# Swap by swap: a 93-residue minibinder against *Thiodictyon* hydroxymyristoyl-ACP dehydratase

Target, hydroxymyristoyl-ACP dehydratase (possibly one domain of it): MSGAGGFVIPGRHPALAGHFPNLPVVPGSLILEQVLAAWDGPFYALAFAKFHAPLSPNEPVQVRFEPPAGGAARADGLVAFRCLRANELICSGLIRVAPAQ

Starting binder: MTIEERQKLVKATIKFMIELEEKVNEYIKEYGSLENIEEQYRETAKMILDEIGMDEEIKEAFADFFMALLFQRSEEFVLDYEDGLKLRVIEDR

A model of the two together, with the target as the first chain:
Amino acid sequence: MSGAGGFVIPGRHPALAGHFPNLPVVPGSLILEQVLAAWDGPFYALAFAKFHAPLSPNEPVQVRFEPPAGGAARADGLVAFRCLRANELICSGLIRVAPAQ
Amino acid sequence: MTIEERQKLVKATIKFMIELEEKVNEYIKEYGSLENIEEQYRETAKMILDEIGMDEEIKEAFADFFMALLFQRSEEFVLDYEDGLKLRVIEDR
Repeated sequence: MSGAGGFVIPGRHPALAGHFPNLPVVPGSLILEQVLAAWDGPFYALAFAKFHAPLSPNEPVQVRFEPPAGGAARADGLVAFRCLRANELICSGLIRVAPAQ
Repeated sequence: MTIEERQKLVKATIKFMIELEEKVNEYIKEYGSLENIEEQYRETAKMILDEIGMDEEIKEAFADFFMALLFQRSEEFVLDYEDGLKLRVIEDR
């Protein structure tokens, strides 16, 4: 069960139907949707994102934010996110949560 | 545009991309072939975007985003609505 900062995309997810014959891969759109849902706070831009490795259905993913929601904000208004599958980085990026100071 | 409105648009854009992927998959399943898969996905996405009346410049940006999300090729991208839509995919080589 995902808590704050985690998700699993089930193999039966509707968005996976027909995605790459013979190789079910979770599309990046679903990964980003889960990242944005995991952030507990306001945001208004995806300032940067990059995919590093493919994700298969049913693989648990941990989402980490730096700084975490409710932590000391960065002066530039950005929060970094990383998606980890068994300690392997699969996706990373920045969301904008406040104007730069 | 308010921060709340921009947040809604970013979320809606991601949701729209998921829906676009589903529609493209349905079309390819019914009418597609196993040849030139990436080209088929891109052209089908552009066809659907055309049907909803998307402007040509915006359509190309969305098609680039669609391909980056679907095939996940170490590409960098930005999605922001601060001063109108800013959607850009930066190829990582």

All structures and outcomes here, including every effect on binding, are computed estimates from models, and none has been tested at the bench.

## Round 1: Leu79→Asp

This swap in the binder's first strand ranked far lower than the starting design, which stayed the working design. Leu79 had paired backbone to backbone with the target's Leu46 and rested its side chain there too. Asp79 lost both, keeping only slight contact with the target's Ala45 and Arg96. A charged side chain is probably a poor stand-in for a greasy one beside leucine.

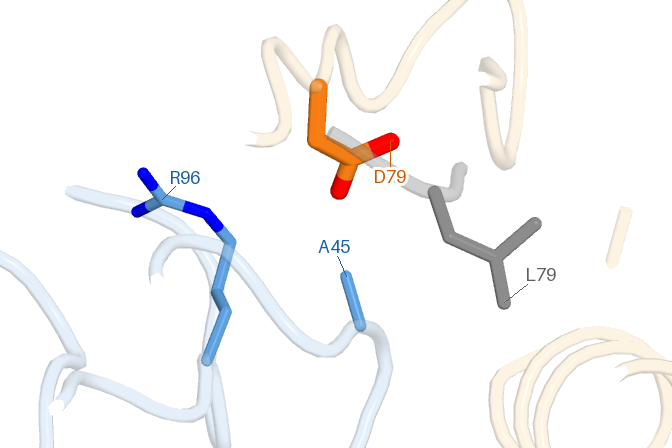
Leu79→Asp, with the old side chain in gray, the new one in orange, and the target's Ala45 and Arg96 in blue. Dashes in these pictures mark polar contacts in a single prediction; some don't hold up in repeat predictions, and the text doesn't count them.

## Round 2: Gln7→Phe + Tyr41→Arg + Leu69→Glu + Phe71→Ala

The set was inferior by the score, by a wide margin, and was dropped. The model gave no trustworthy placement for this variant, so its new contacts can't be read. Before the change, Gln7 hydrogen-bonded to the target's Phe43 backbone, Leu69 in helix 3 sat against Gly28, Ser29 and Phe51, and Phe71 lay on Phe20. Putting a charge in Leu69's apolar setting may have hurt, but the four swaps can't be separated.

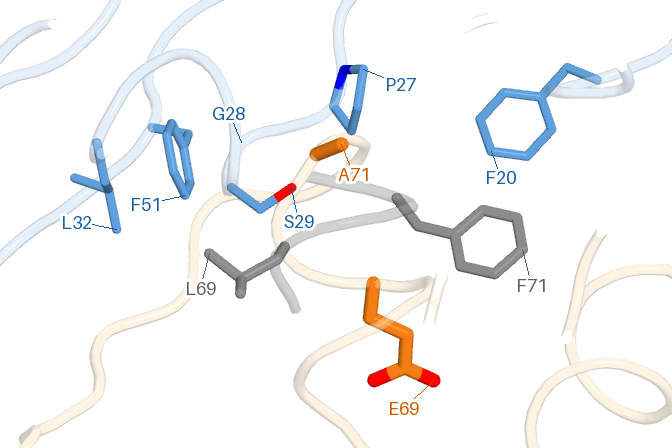
Leu69→Glu and Phe71→Ala laid onto the earlier design's pose, near the target's Phe20, Pro27, Gly28, Ser29, Leu32 and Phe51.

## Round 3: Ala68→Lys + Glu76→Gln + Asp80→Glu

Together these ranked lower, and the working design did not change. The contacts don't say why. Residue 76, on the strand, stayed against the target's Phe48, and residue 80 stayed against Ala45. Residue 68 still only grazed Phe51, while the unchanged Val78 even picked up Ala47.

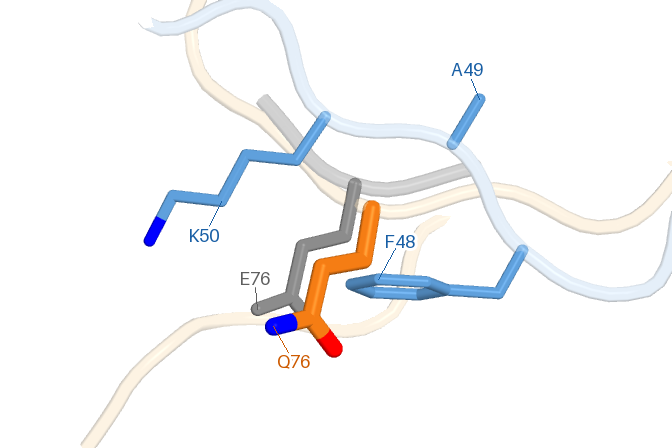
Glu76→Gln beside the target's Phe48, Ala49 and Lys50.

## Round 4: Leu34→Glu

This single swap ranked higher and became the working design. Position 34 is in a binder loop and had no steady contact with the target before or after. Nearby, the binder's Ile37 gained contact with the target's Phe20. Glutamate may simply be more at ease than leucine in a loop that the target doesn't cover.

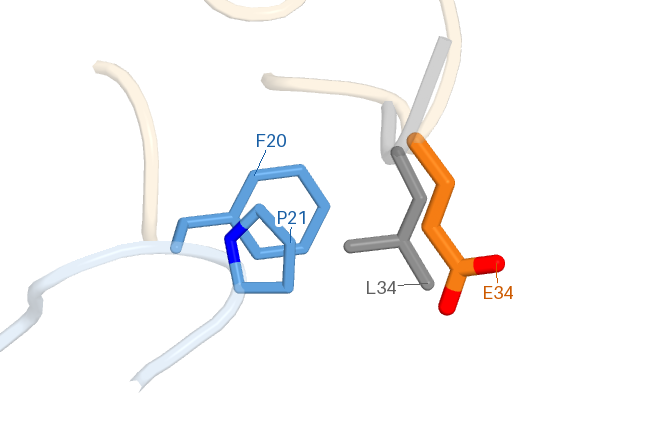
Leu34→Glu in the binder loop, with the target's Phe20 and Pro21.

## Round 5: Ile18→Val + Ile28→Gly + Leu70→Phe

The trio was inferior by the score, so Glu34 was carried on without it. Val18 kept Ile18's neighbors on the target: Ser29, Leu30 and Glu33. Phe70 settled on His19 and Phe20, with a new hydrogen bond from its own backbone to His19. Gly28, however, has no side chain to replace Ile28's contact with Phe20, and Ile37 let go of Phe20 as well. That lost apolar contact is a plausible cause, though not an isolated one.

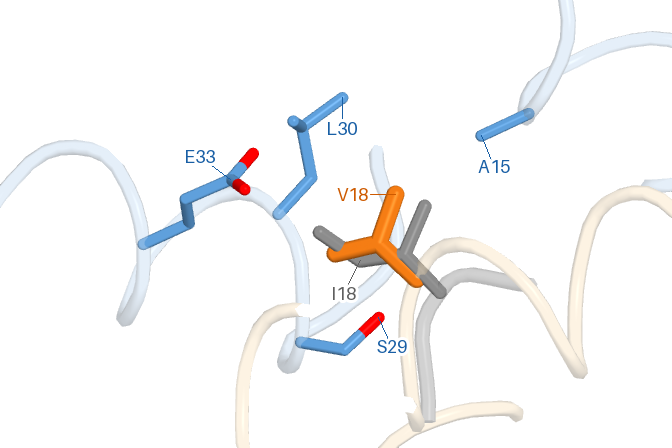
Ile18→Val next to the target's Ala15, Ser29, Leu30 and Glu33.

## Round 6: Glu22→Tyr + Glu34→Gly + Ser74→Pro

This combination ranked lower and was set aside. Tyr22, on helix 1, actually touched more of the target than Glu22 had, reaching Pro14 as well as Ala15 and hydrogen-bonding to Ala15's backbone. Positions 34 and 74 kept their slight or absent contacts. The drop is therefore not explained by the contacts, and any of the three could be responsible.

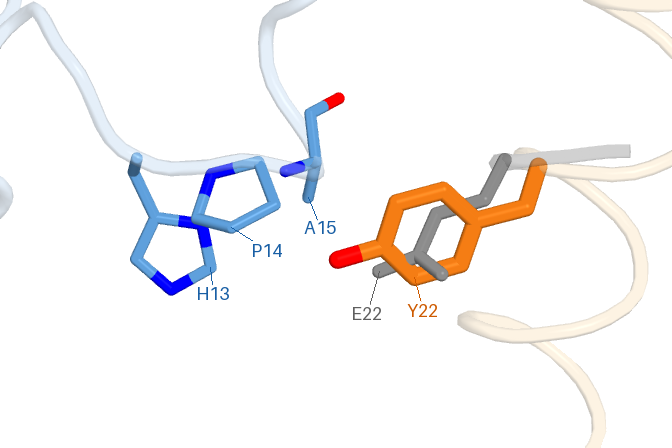
Glu22→Tyr near the target's His13, Pro14 and Ala15.

## Round 7: Tyr41→Phe + Leu70→Glu + Gln72→Glu + Glu75→Pro

Again the result was inferior by the score, and the working design held. There were gains: Phe41 rested on the target's His19, Glu70 hydrogen-bonded to that same histidine, and Pro75 met Phe51. Against them, Glu72 lost the hydrogen bond that Gln72's side chain had made to Val26's backbone, along with its firm contact with Pro27 and Phe51. Swapping a neutral amide for a charged acid there may have cost more than the gains returned.

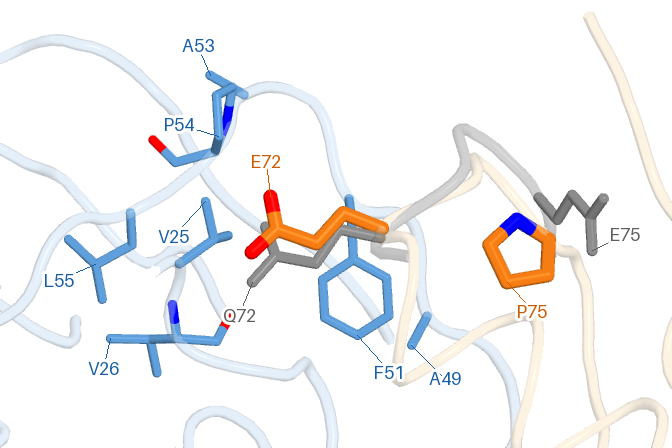
Gln72→Glu and Glu75→Pro around the target's Val25, Val26, Ala49, Phe51, Ala53, Pro54 and Leu55.

## Round 8: Glu34→Asp + Leu70→Ile + Asp80→Lys

These three ranked lower and were not kept. Lys80 still lay on the target's Ala45, and Ile70 sat more firmly on His19 than Leu70 had. But the neighboring strand loosened: Phe77 lost its backbone pairing with Ala49, and Leu79 lost its side-chain contact with Leu46. Those losses fit the lower rank, although which swap caused them is unclear.

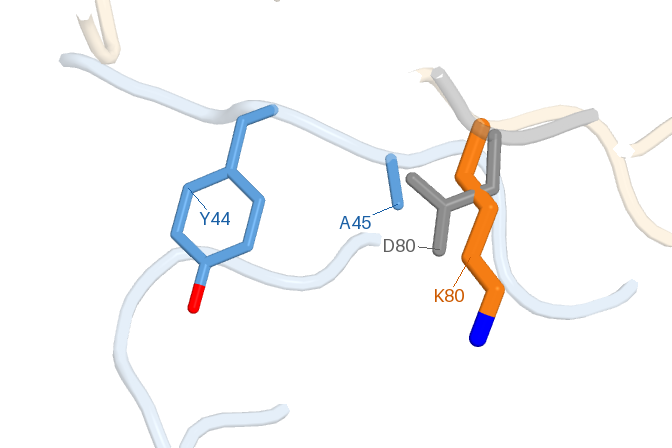
Asp80→Lys beside the target's Tyr44 and Ala45.

## Round 9: Val10→Ile + Ser33→Asn + Leu79→Ala

The outcome was far inferior by the score, and the working design stayed put. Ile10, on helix 1, kept the target's Phe43 and added Ala45. Ala79 held its backbone pairing with Leu46 but was too small to keep the side-chain contact. Phe77's pairing with Ala49 also disappeared, as did a salt bridge from the binder's Asp92 to Lys50. The trimmed side chain at 79 is a likely contributor, not a proven one.

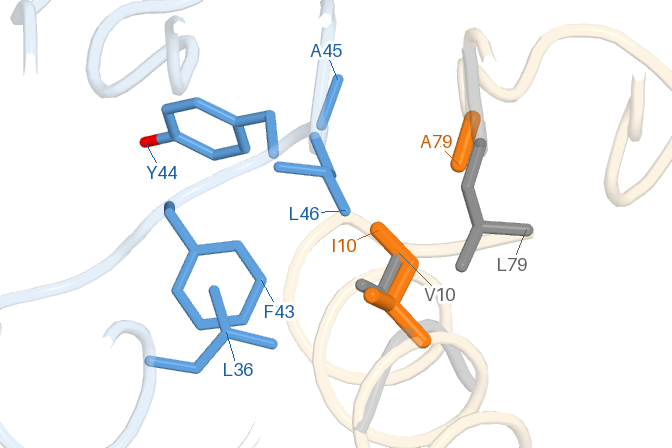
Val10→Ile and Leu79→Ala near the target's Leu36, Phe43, Tyr44, Ala45 and Leu46.

## Round 10: Lys29→Arg + Ser33→Thr + Phe77→Val

This set ranked higher and became the working design. Val77 gave up Phe77's reach to the target's Leu32, Leu46 and Phe51, yet kept Ala49 through both backbone pairing and side-chain contact. Residues 29 and 33 had little to do with the target either way. Elsewhere, Asn25 hydrogen-bonded to Ala15's backbone and Val78 met Phe48. Valine's natural preference for strands may have helped, but the credit is shared.

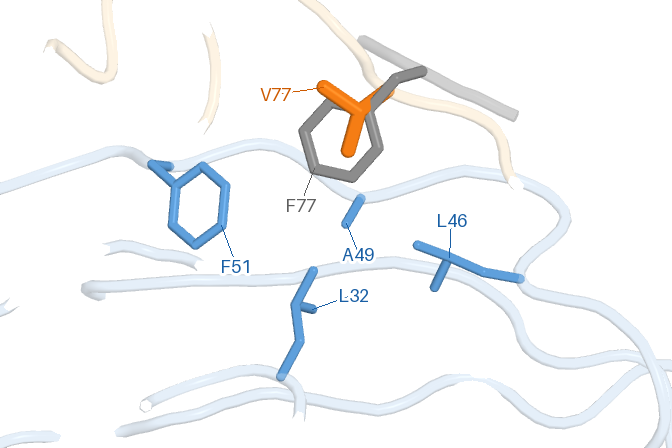
Phe77→Val facing the target's Leu32, Leu46, Ala49 and Phe51.

## Round 11: Glu34→Tyr

By the score this was level with the working design, which was kept. Tyr34 rested on the target's Phe20, where Glu34 had only brushed it, and the binder's Asn25 gained contact with Ala17. An extra aromatic contact at this loop apparently bought nothing measurable in the predictions.

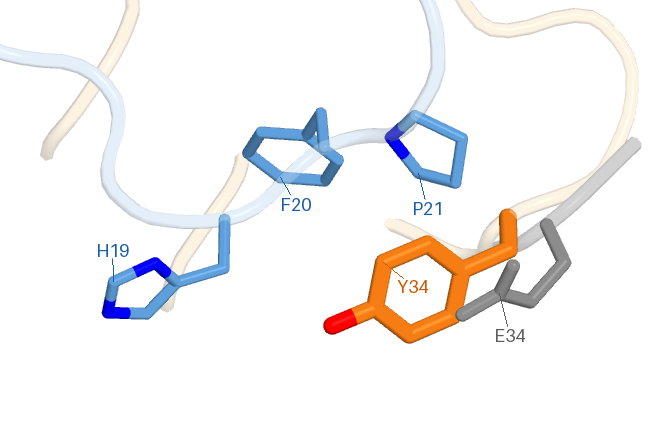
Glu34→Tyr near the target's His19, Phe20 and Pro21.

## Round 12: Glu22→Ile + Ser74→Gly + Glu76→Lys

The trio ranked higher and was adopted. Contacts hardly moved: residue 22 stayed on the target's Pro14 and Ala15, and residue 76 stayed on Phe48 and Lys50. An uncharged Ile22 probably suits that apolar Pro-Ala patch better than glutamate. Lys76 near Lys50 is not an obvious gain, since like charges repel, and the round doesn't show which swap helped.

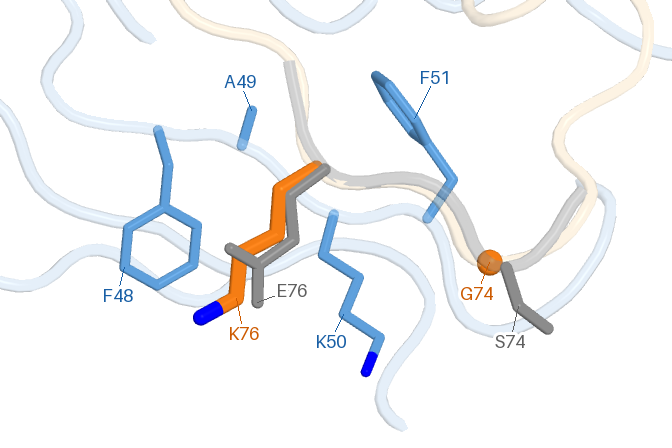
Glu76→Lys and Ser74→Gly by the target's Phe48, Ala49, Lys50 and Phe51.

## Round 13: Ile14→Met + Asn25→Tyr + Ile28→Tyr

All three sit on helix 1, and together they ranked lower, so none was carried forward. Met14 held the target's Leu32 and traded Glu33 for Ser29. Tyr25 lost Asn25's hydrogen bond to Ala15's backbone, and Tyr28 exchanged Ile28's contact with Phe20 for a faint one with Pro21. Losing both anchors could account for the drop.

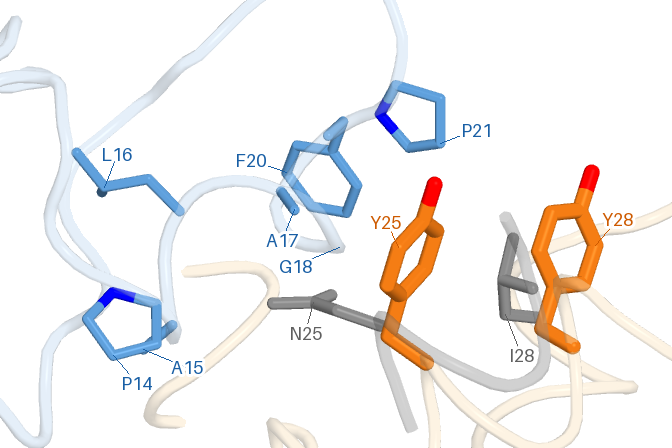
Asn25→Tyr and Ile28→Tyr around the target's Pro14, Ala15, Leu16, Ala17, Gly18, Phe20 and Pro21.

## Round 14: Ile3→Val + Gln7→Asn + Gly32→Phe + Gly74→Tyr

This group was far inferior by the score and was rejected. Val3 stayed on the target's Tyr44, and Phe32 found Pro21. Asn7 still touched Phe43 but lost the hydrogen bond to its backbone, perhaps because asparagine is shorter than glutamine. Tyr74 lost the light contact Gly74 had with Lys50 and Phe51. The size of the fall can't be pinned on one swap.

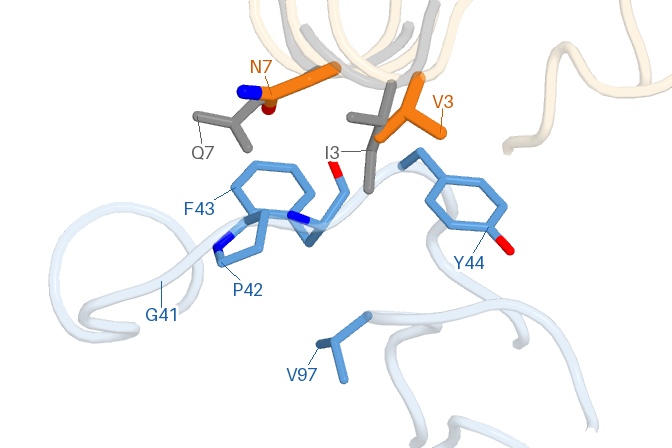
Gln7→Asn and Ile3→Val near the target's Gly41, Pro42, Phe43, Tyr44 and Val97.

## Round 15: Arg6→Lys + Gln7→Lys + Val78→Ile + Tyr81→Ala

The four swaps ranked higher and became the working design. Lys6 kept the target's Tyr44. Lys7 stayed on Phe43 while its hydrogen bond moved to Gly41's backbone. The larger Ile78 covered Ala47 as well as Phe48, and Ala81 paired backbone to backbone with Tyr44, which Tyr81 had not done. The added contacts along the strand fit the gain, without singling out a swap.

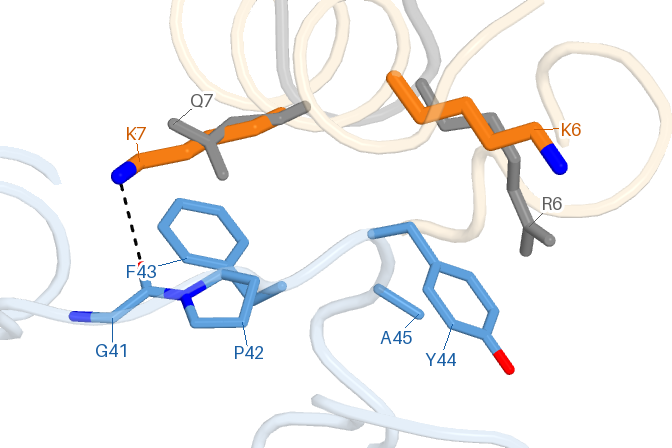
Gln7→Lys and Arg6→Lys with the target's Gly41, Pro42, Phe43, Tyr44 and Ala45.

## Round 16: Lys7→Arg + Phe71→His + Gln72→Ser + Leu79→Met

This set ranked lower, leaving the working design as it was. Met79 preserved both of Leu79's contacts with the target's Leu46, and residue 71 had no steady contact either way. Arg7 lost the hydrogen bond to Gly41, and Ser72 lost the one to Val26. Two missing polar anchors are a reasonable explanation.

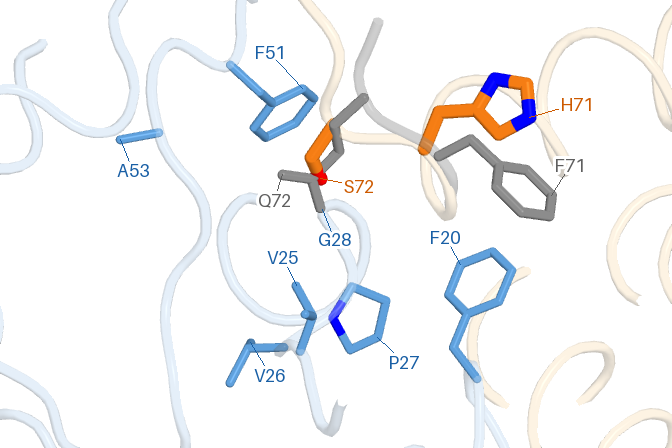
Gln72→Ser and Phe71→His near the target's Phe20, Val25, Val26, Pro27, Gly28, Phe51 and Ala53.

## Round 17: Lys7→Gln + Leu70→Pro + Lys76→Glu

The last set was far inferior by the score and was not adopted. Gln7 again hydrogen-bonded to the target's Phe43 backbone, and Glu76 moved from Phe48 to Lys50. The binder's Ile3 and Lys11 lost Pro42 and Leu36. Pro70 touched the target as lightly as Leu70 had, but proline tends to disrupt helices, so it may have done harm within the binder itself.

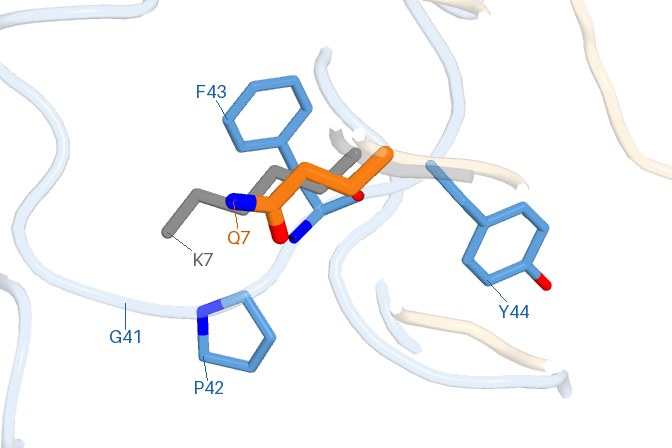
Lys7→Gln with the target's Gly41, Pro42, Phe43 and Tyr44.

## The best design

The design from round 15 finished on top, ranked far higher than the start: MTIEEKKKLVKATIKFMIELEIKVNEYIREYGTEENIEEQYRETAKMILDEIGMDEEIKEAFADFFMALLFQRGEKVILDAEDGLKLRVIEDR

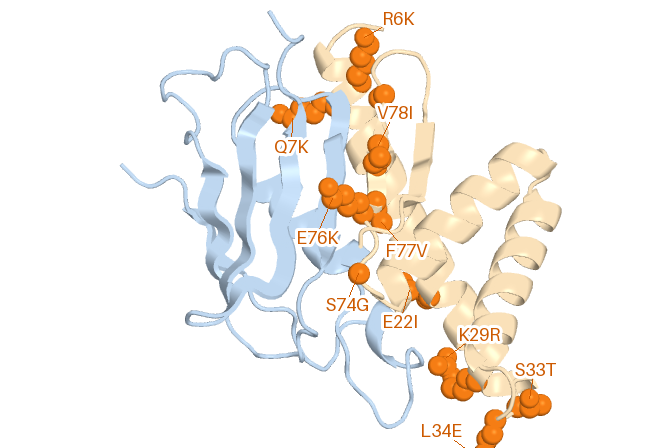
The whole final complex, with the target in pale blue, the binder in pale orange, and side chains that differ from the start as orange spheres.

## What this target wants from a binder

The predictions favor a binder strand that pairs with the target's edge from Tyr44 to Ala49. Leu79 is its clearest position: aspartate alone ranked far lower, and sets with alanine or methionine also fell. Valine at 77, isoleucine at 78 and alanine at 81 came in with sets that rose.

Helix 1 should offer apolar side chains at 3, 10, 14 and 18 to the surface running from Tyr44 and Phe43 to Leu32 and Leu30. Isoleucine at 22 seems to suit Pro14 and Ala15, and isoleucine at 28 seems worth keeping near Phe20.

Polar side chains matter where they reach the target's backbone: lysine at 7 to Gly41, asparagine at 25 to Ala15, and glutamine at 72 to Val26. Sets that removed these bonds ranked lower, though never in isolation.

In the loop, glutamate at 34 beat leucine on its own, and tyrosine only matched it. Lysine at 76 belongs to the best design, but its contacts don't explain why.

The predictions advise against a charge at 79 and probably at 69, against shrinking 79, and, more tentatively, against proline at 70. More contact alone is no guide, since several sets gained contacts and still ranked lower.